The target, a DUF4286 family protein from unclassified Betaproteobacteria (possibly just one domain of it): MKTRTLLLLRFNIVAEKEDELNKWYDEVHLPSVVACPGFLSGRRFRANTLPTKAKGINVGKVAKYMTLYELESPAAYETKEFQQARGFREFVPFLSDVTLEMYEEIKCIEKEE

The starting design, a 78-residue minibinder: HHSRRAARERRRERAAEIARYIYDRVNNIIFTQSKGDVISDADVEELAERRLRELREQGRVDESEARLIRYYLRLHFV

Predicted complex (target, then binder):
């Protein structure tokens, strides 16, 4: 089995556009991106509060939203289909703290039944 | 205080509009003139930078506007 490639996107969105973005992302954007060749899945996440205290520690800024795509390989990122499906359209001016990162799996252990 | 805040907001809005315009132009070039199914991220970025450079050379945007336009352009590629 080939190793997995992950595409990880994080962002914040102004409160006034949050509901509109979430609806568009869930109903239109996520399905469109996952339909691209080489995309295996897409999952959206909302930041959660850690159970431990962070006093005395510099806490970095946390993006409220994260999307994780599983790709067959990095080649999925360079298709016409993805170029057409990608992007935040009219929401771009309302985004902040945006990061996009790609990771290659280096080790996998699956729990036995 | 209010007039400074309003001026900054208008500047951001203009930069976002120009970035959207450049991105749309780049996409049109790619999808009407490209023959392959592979679109490299470097090629897309070069087309966008070329158009922004043209606007700078024409005096239509200054250096600080260009930096803000480039920021919004990068967000269009996410």
């Amino acid at each position: 089995m080939k190793t997995r490639t992950l595409l990880l996107l994080r962002f914040n969105i102004v409160a006034e556009k949050e509901d509109e973005l979430n609806k568009w992302y869930d109903e239109v954007h996520l399905p469109s991106v996952v339909a691209c060749p080489g995309f295996l899945s897409g999952r959206r996440f909302r930041a959660n509060t850690l159970p431990t205290k962070a006093k005395g520690i510099n806490v970095g800024k946390v993006a409220k939203y994260m999307t994780l795509y599983e790709l067959e390989s990095p080649a999925a990122y360079e298709t016409k289909e993805f170029q057409q499906a990608r992007g935040f359209r009219e929401f771009v001016p309302f985004l902040s703290d945006v990061t996009l990162e790609m990771y290659e799996e280096i080790k996998c252990i699956e729990k036995e039944e | 205080h209010h007039s400074r805040r309003a001026a900054r907001e208008r500047r951001r809005e203009r930069a976002a509009e120009i970035a959207r315009y450049i991105y749309d132009r780049v996409n049109n070039i790619i999808f009407t003139q490209s023959k392959g199914d592979v679109i490299s991220d470097a090629d897309v970025e070069e087309l966008a930078e070329r158009r922004l450079r043209e606007l700078r050379e024409q005096g239509r945007v200054d250096e600080s506007e260009a930096r803000l336009i480039r920021y919004y352009l990068r967000l269009h590629f996410v």

The site on the target ran from a helical stretch spanning Tyr77 to Gln84, through a loop from Arg86 to Glu90, to the helical Val92, Pro93 and Phe94. Nearby, Leu9, Val98 and Leu100 formed a hydrophobic patch. All structures and binding effects here, however believable, were computed and not measured. Every swap was in the binder, and each variant was compared with the running best, initially the starting design.

The first variant combined p.Tyr23Asp and p.Ile30Glu in helix 1, where Tyr23 had grazed target Gln83 and Arg86, and Ile30 target Lys80. The predicted effect was strongly negative. No reliable binding pose emerged. Replacing two largely nonpolar side chains with acids may have cost more than the nearby positive charges could repay.

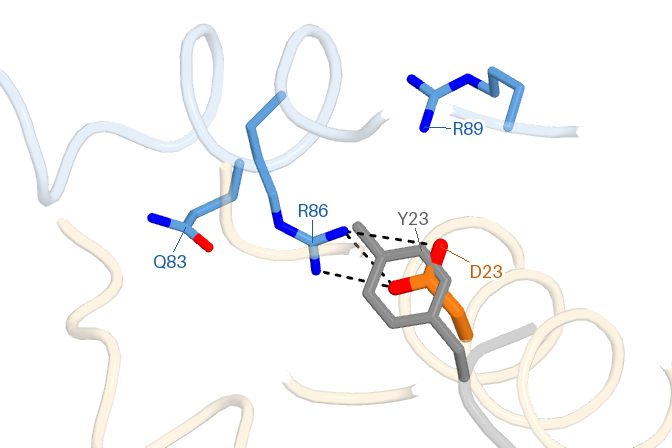
The p.Tyr23Asp swap near target Gln83, Arg86 and Arg89, with the old side chain gray, the new one orange and target residues blue. Throughout, dashed lines are the polar contacts of just the one model drawn; the text counts only contacts that most of the models share.

Next came p.Phe31Tyr with p.Val78Ile. Phe31, in helix 1, had rested against target Lys80, Gln83 and Gln84, and the C-terminal Val78 against target Leu9 and Val98. The pair was predicted to be harmful. The complex could not be modelled with confidence, so it was unclear whether the added hydroxyl or the extra bulk mattered.

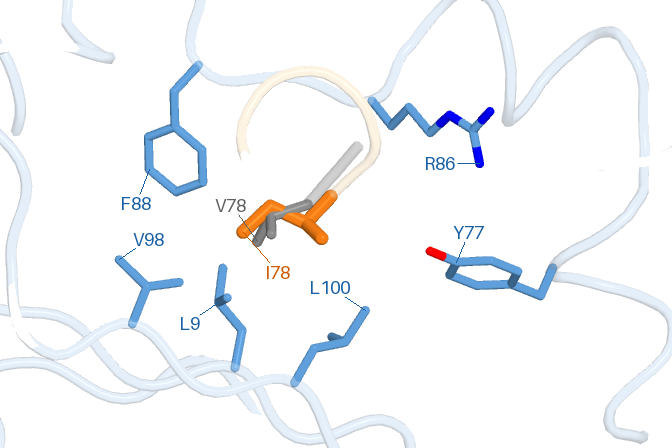
The p.Val78Ile swap with target Leu9, Tyr77, Arg86, Phe88, Val98 and Leu100.

Another variant paired p.Ser34Glu with p.Tyr72Ile. The backbone of loop residue Ser34 had hydrogen-bonded to target Lys80, while Tyr72 in helix 3 had covered target Val92 and Pro93. The predicted effect was negative, and the pose was again uncertain. Aromatic rings stack well on proline, so losing one was a plausible cause, though the glutamate could also have been responsible.

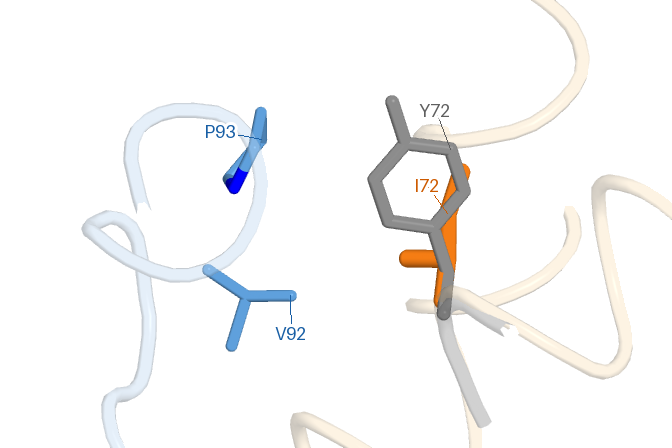
The p.Tyr72Ile swap beside target Val92 and Pro93.

The swap p.His76Gln replaced a helix 3 residue that had leaned on target Val92. It was predicted to be harmless but no real help, and was not kept. Glutamine preserved that contact and hydrogen-bonded to the backbone of target Arg89. Elsewhere, binder Ser34 lost its bond to target Lys80, so gains and losses may have cancelled.

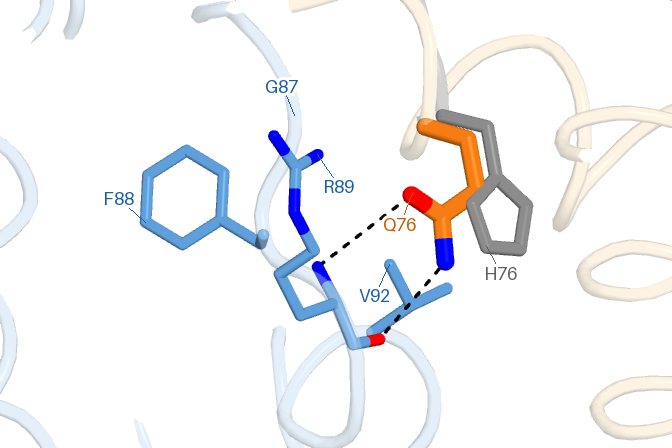
The p.His76Gln swap with target Gly87, Phe88, Arg89 and Val92.

Then p.His76Gln was combined with p.Val78Ala, altering residues that had touched target Val92 and target Leu9 and Val98, respectively. Together they were predicted to be helpful, and this became the running best. Gln76 bonded as before, while Ala78 made a backbone-to-backbone hydrogen bond with target Gly87. Since glutamine alone had been neutral, the gain pointed to alanine, alone or in partnership. A small side chain probably let the chain end settle against the target loop.

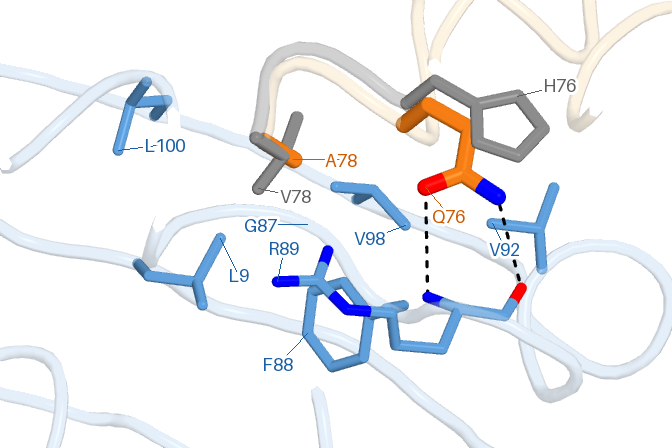
The p.Val78Ala and p.His76Gln swaps with target Leu9, Gly87, Phe88, Arg89, Val92, Val98 and Leu100.

On that background came p.Val38Tyr and p.Ala78Ile. Loop residue Val38 had lain against target Glu78, and binder Ala78 had bonded to target Gly87. The predicted effect was negative. Tyr38 kept the valine's contact, whereas Ile78 reached target Leu9 and Leu100 but gave up the backbone bond. That may have been a poor trade, although the tyrosine could not be ruled out.

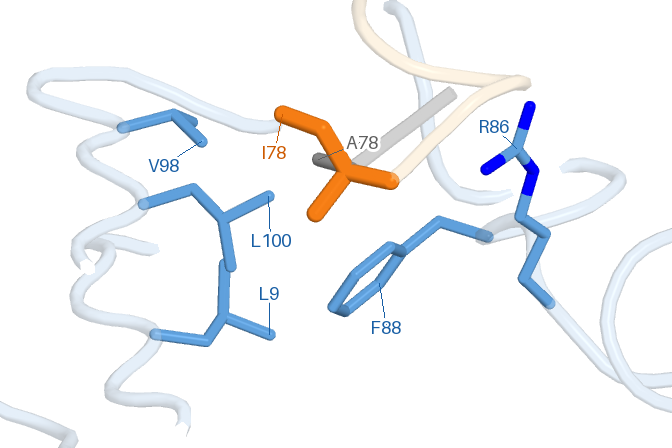
The p.Ala78Ile swap with target Leu9, Arg86, Phe88, Val98 and Leu100.

The swap p.Asn27Asp changed a helix 1 residue that had nestled against target Gln83 and Gln84, hydrogen-bonding to both. It was predicted to be very harmful. No trustworthy pose remained. Aspartate has almost the same shape as asparagine, so the likely problem was a charge in a partly buried spot.

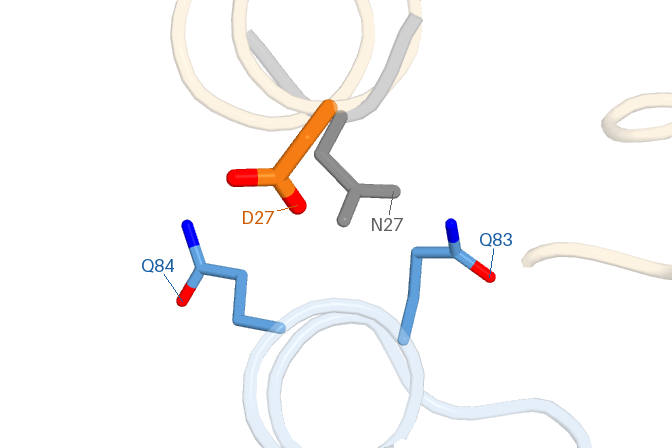
The p.Asn27Asp swap beside target Gln83 and Gln84.

One turn along, p.Ile30Met replaced a side chain that now sat against target Gln83. The predicted effect was strongly negative. Methionine only brushed target Lys80, and binder Asn27 lost its backbone bond to target Gln84. Like the earlier glutamate, this long, flexible side chain may have been a poor substitute for compact, branched isoleucine.

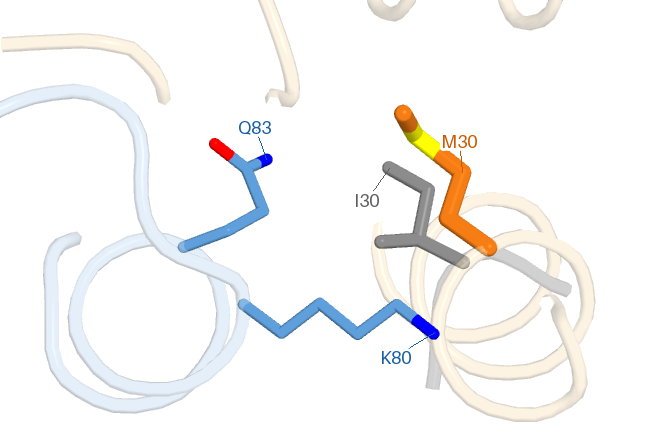
The p.Ile30Met swap near target Lys80 and Gln83.

Also in helix 1, p.Arg20Leu removed an arginine that had lain against target Arg89 and formed a salt bridge with target Glu90. This was predicted to be helpful and was carried forward. Leucine touched both residues, binder Asp24 gained a salt bridge with target Arg89, and binder Tyr23 bonded to the backbone of target Gly87. Removing one of two adjacent positive charges probably outweighed the lost bridge.

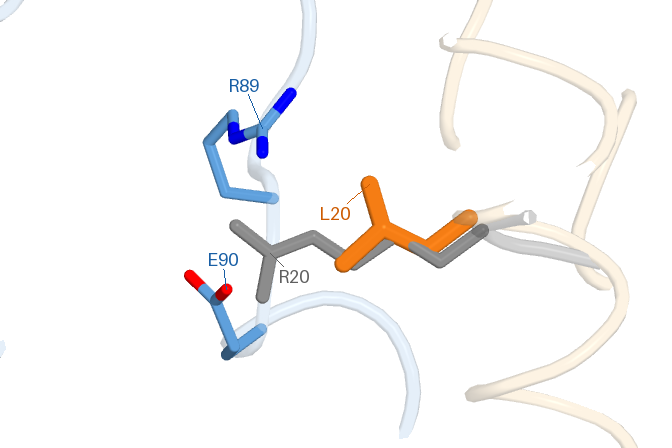
The p.Arg20Leu swap beside target Arg89 and Glu90.

In helix 2, p.Glu57Ala altered a residue with no lasting target contact. The predicted effect was neutral, and the running best stood. Alanine made no steady contact either, as suited a position away from the interface.

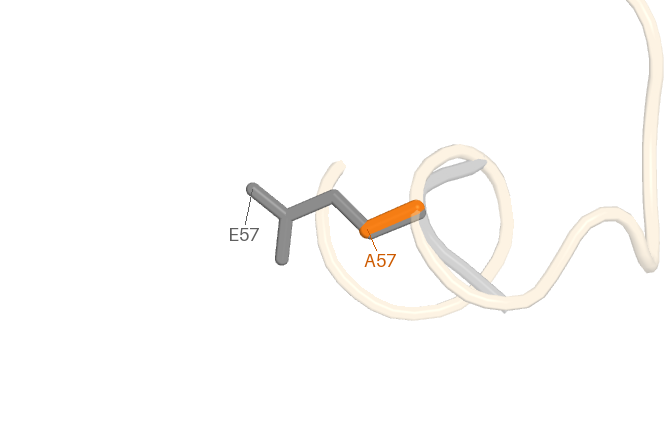
The p.Glu57Ala swap, with no target residue close enough to be drawn.

The next variant joined p.Ala16Met to p.Ala78Val. Ala16, in helix 1, had touched target Pro93, while Ala78 by now only skimmed target Leu9, Arg86, Val98 and Leu100. The combination was predicted to be very harmful. Met16 added target Val92 and Val78 engaged the hydrophobic patch, yet binder Tyr23 lost its hold on target Gly87. Extra bulk at either position may have shifted the binder away from the loop.

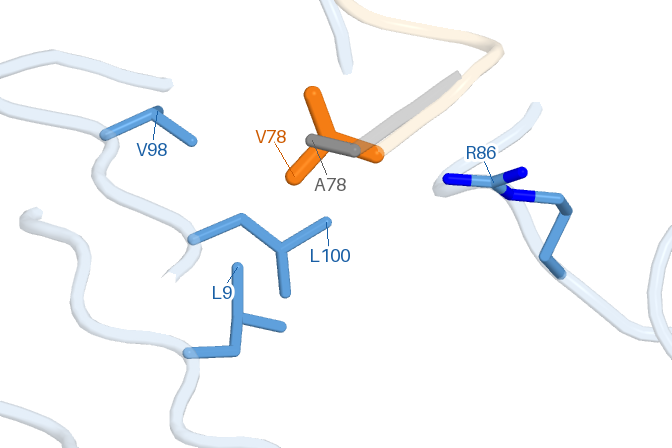
The p.Ala78Val swap with target Leu9, Arg86, Val98 and Leu100.

The swap p.Asp41Thr concerned a helix 2 residue that had pressed on and hydrogen-bonded to target Tyr77 and formed a salt bridge with target Arg86. Its predicted effect was negative. Threonine retained only the packing on Tyr77, suggesting that the carboxylate mattered.

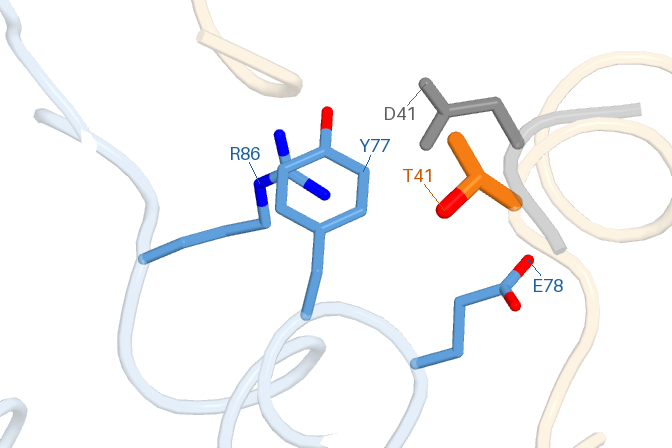
The p.Asp41Thr swap with target Tyr77, Glu78 and Arg86.

At the end of helix 3, p.Phe77Met replaced a residue whose ring had met target Gln83 and whose backbone had bonded to target Arg86. The predicted effect was positive, giving a new running best. Methionine kept just the backbone bond, and binder Tyr23 gained a hydrogen bond to target Gln83 while leaving target Gly87. A slimmer side chain may have eased crowding, but the contacts offered no clear explanation.

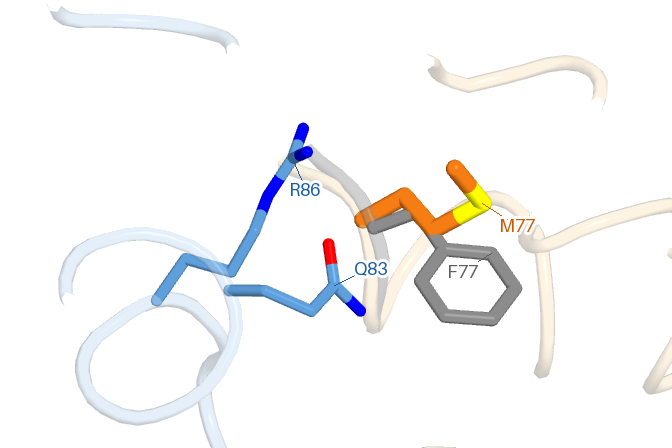
The p.Phe77Met swap near target Gln83 and Arg86.

Next door, p.Ala78Leu enlarged a residue that had lightly touched the target's hydrophobic patch and Arg86 to Phe88. On its own, it was predicted to be harmful. Leucine settled on target Val98 and Leu100, while binder Gln76 stopped packing against target Arg89. As with isoleucine and valine, reaching the patch seemed to compromise the fit along the loop.

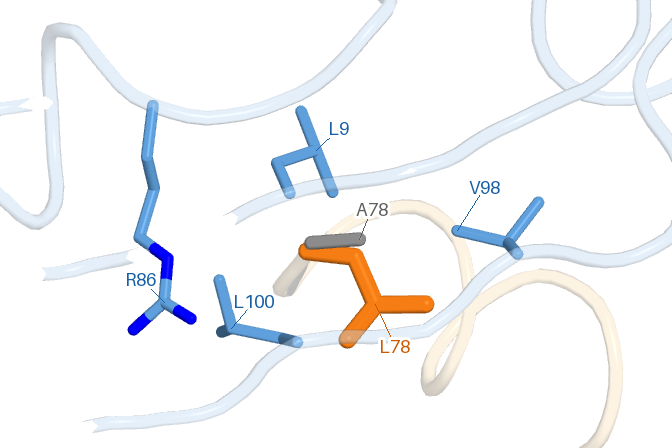
The p.Ala78Leu swap with target Leu9, Arg86, Val98 and Leu100.

The swap p.Asp41Thr was then made in the design carrying Met77, where the aspartate still held target Tyr77 and Arg86. Here the predicted effect was strongly negative. Threonine hydrogen-bonded to target Glu78 and Arg86, but binder Tyr23 and Asn27 each lost a bond to target Gln83, and binder Asp37 approached the like-charged target Glu81. Neutral hydrogen bonds apparently could not replace the salt bridge.

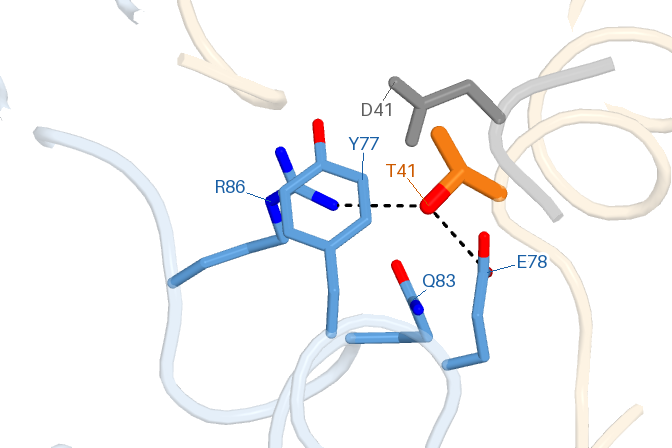
The p.Asp41Thr swap with target Tyr77, Glu78, Gln83 and Arg86.

In helix 1, p.Ala16Gly came with p.Asn27Val. Ala16 had rested on target Pro93, and Asn27 had bonded to the side chain and backbone of target Gln83. The pair was predicted to be helpful and was kept. Gly16 scarcely reached the proline, and Val27 lay against target Gln84. Binder Glu13 now met target Phe94, and binder Tyr23 packed against target Gln83 and Arg86. Smaller or less polar side chains may have let the helix sit more snugly, though neither swap was tested alone.

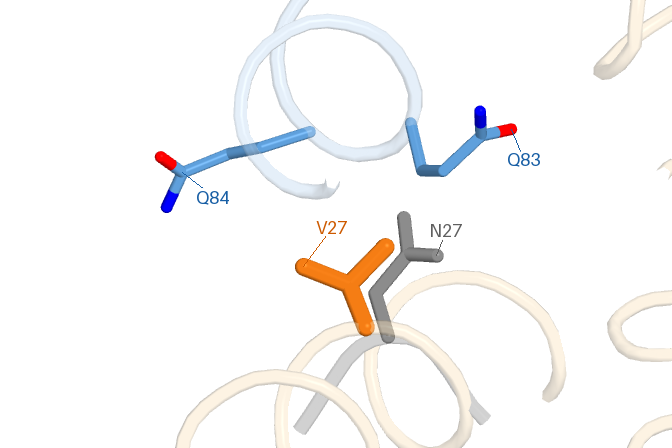
The p.Asn27Val swap beside target Gln83 and Gln84.

That variant was the overall best. It carried p.Ala16Gly, p.Arg20Leu, p.Asn27Val, p.His76Gln, p.Phe77Met and p.Val78Ala, had a confidently modelled interface, and was predicted to bind far better than the starting design.

Its sequence: HHSRRAARERRRERAGEIALYIYDRVVNIIFTQSKGDVISDADVEELAERRLRELREQGRVDESEARLIRYYLRLQMA

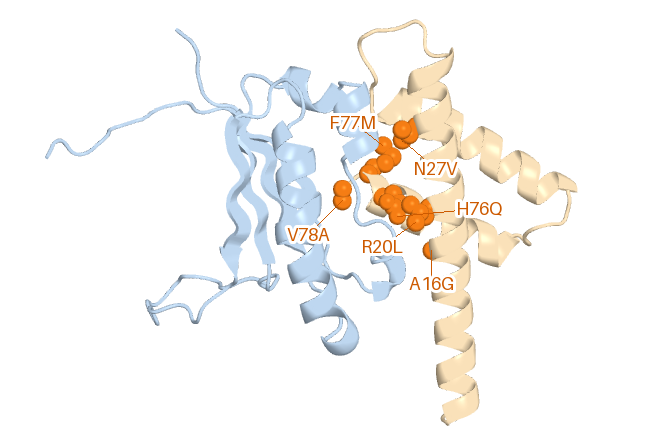
The whole final complex, with the target pale blue, the binder pale orange and side chains that differ from the start as orange spheres.

Overall, the predictions favored an uncharged, largely nonpolar face against target Lys80, Gln83 and Gln84, supplied by binder Tyr23, Val27, Ile30 and Phe31. They favored acids paired with the target's arginines, binder Asp41 with Arg86 and binder Asp24 with Arg89, with leucine at binder position 20. Binder Tyr72 and Leu75 covered target Val92, and the backbone of binder Ile39 held target Glu78. At the C-terminus, the preferred arrangement was Gln76, a flexible Met77 and a small Ala78, all hydrogen-bonded to the target loop.

The predictions disfavored an acid at binder position 27, methionine at 30, threonine at 41 and larger side chains at 78, even when these reached the target's hydrophobic patch. Acids at binder positions 23 and 30, isoleucine at 72 and methionine at 16 were also suspect, but were tested only in paired swaps.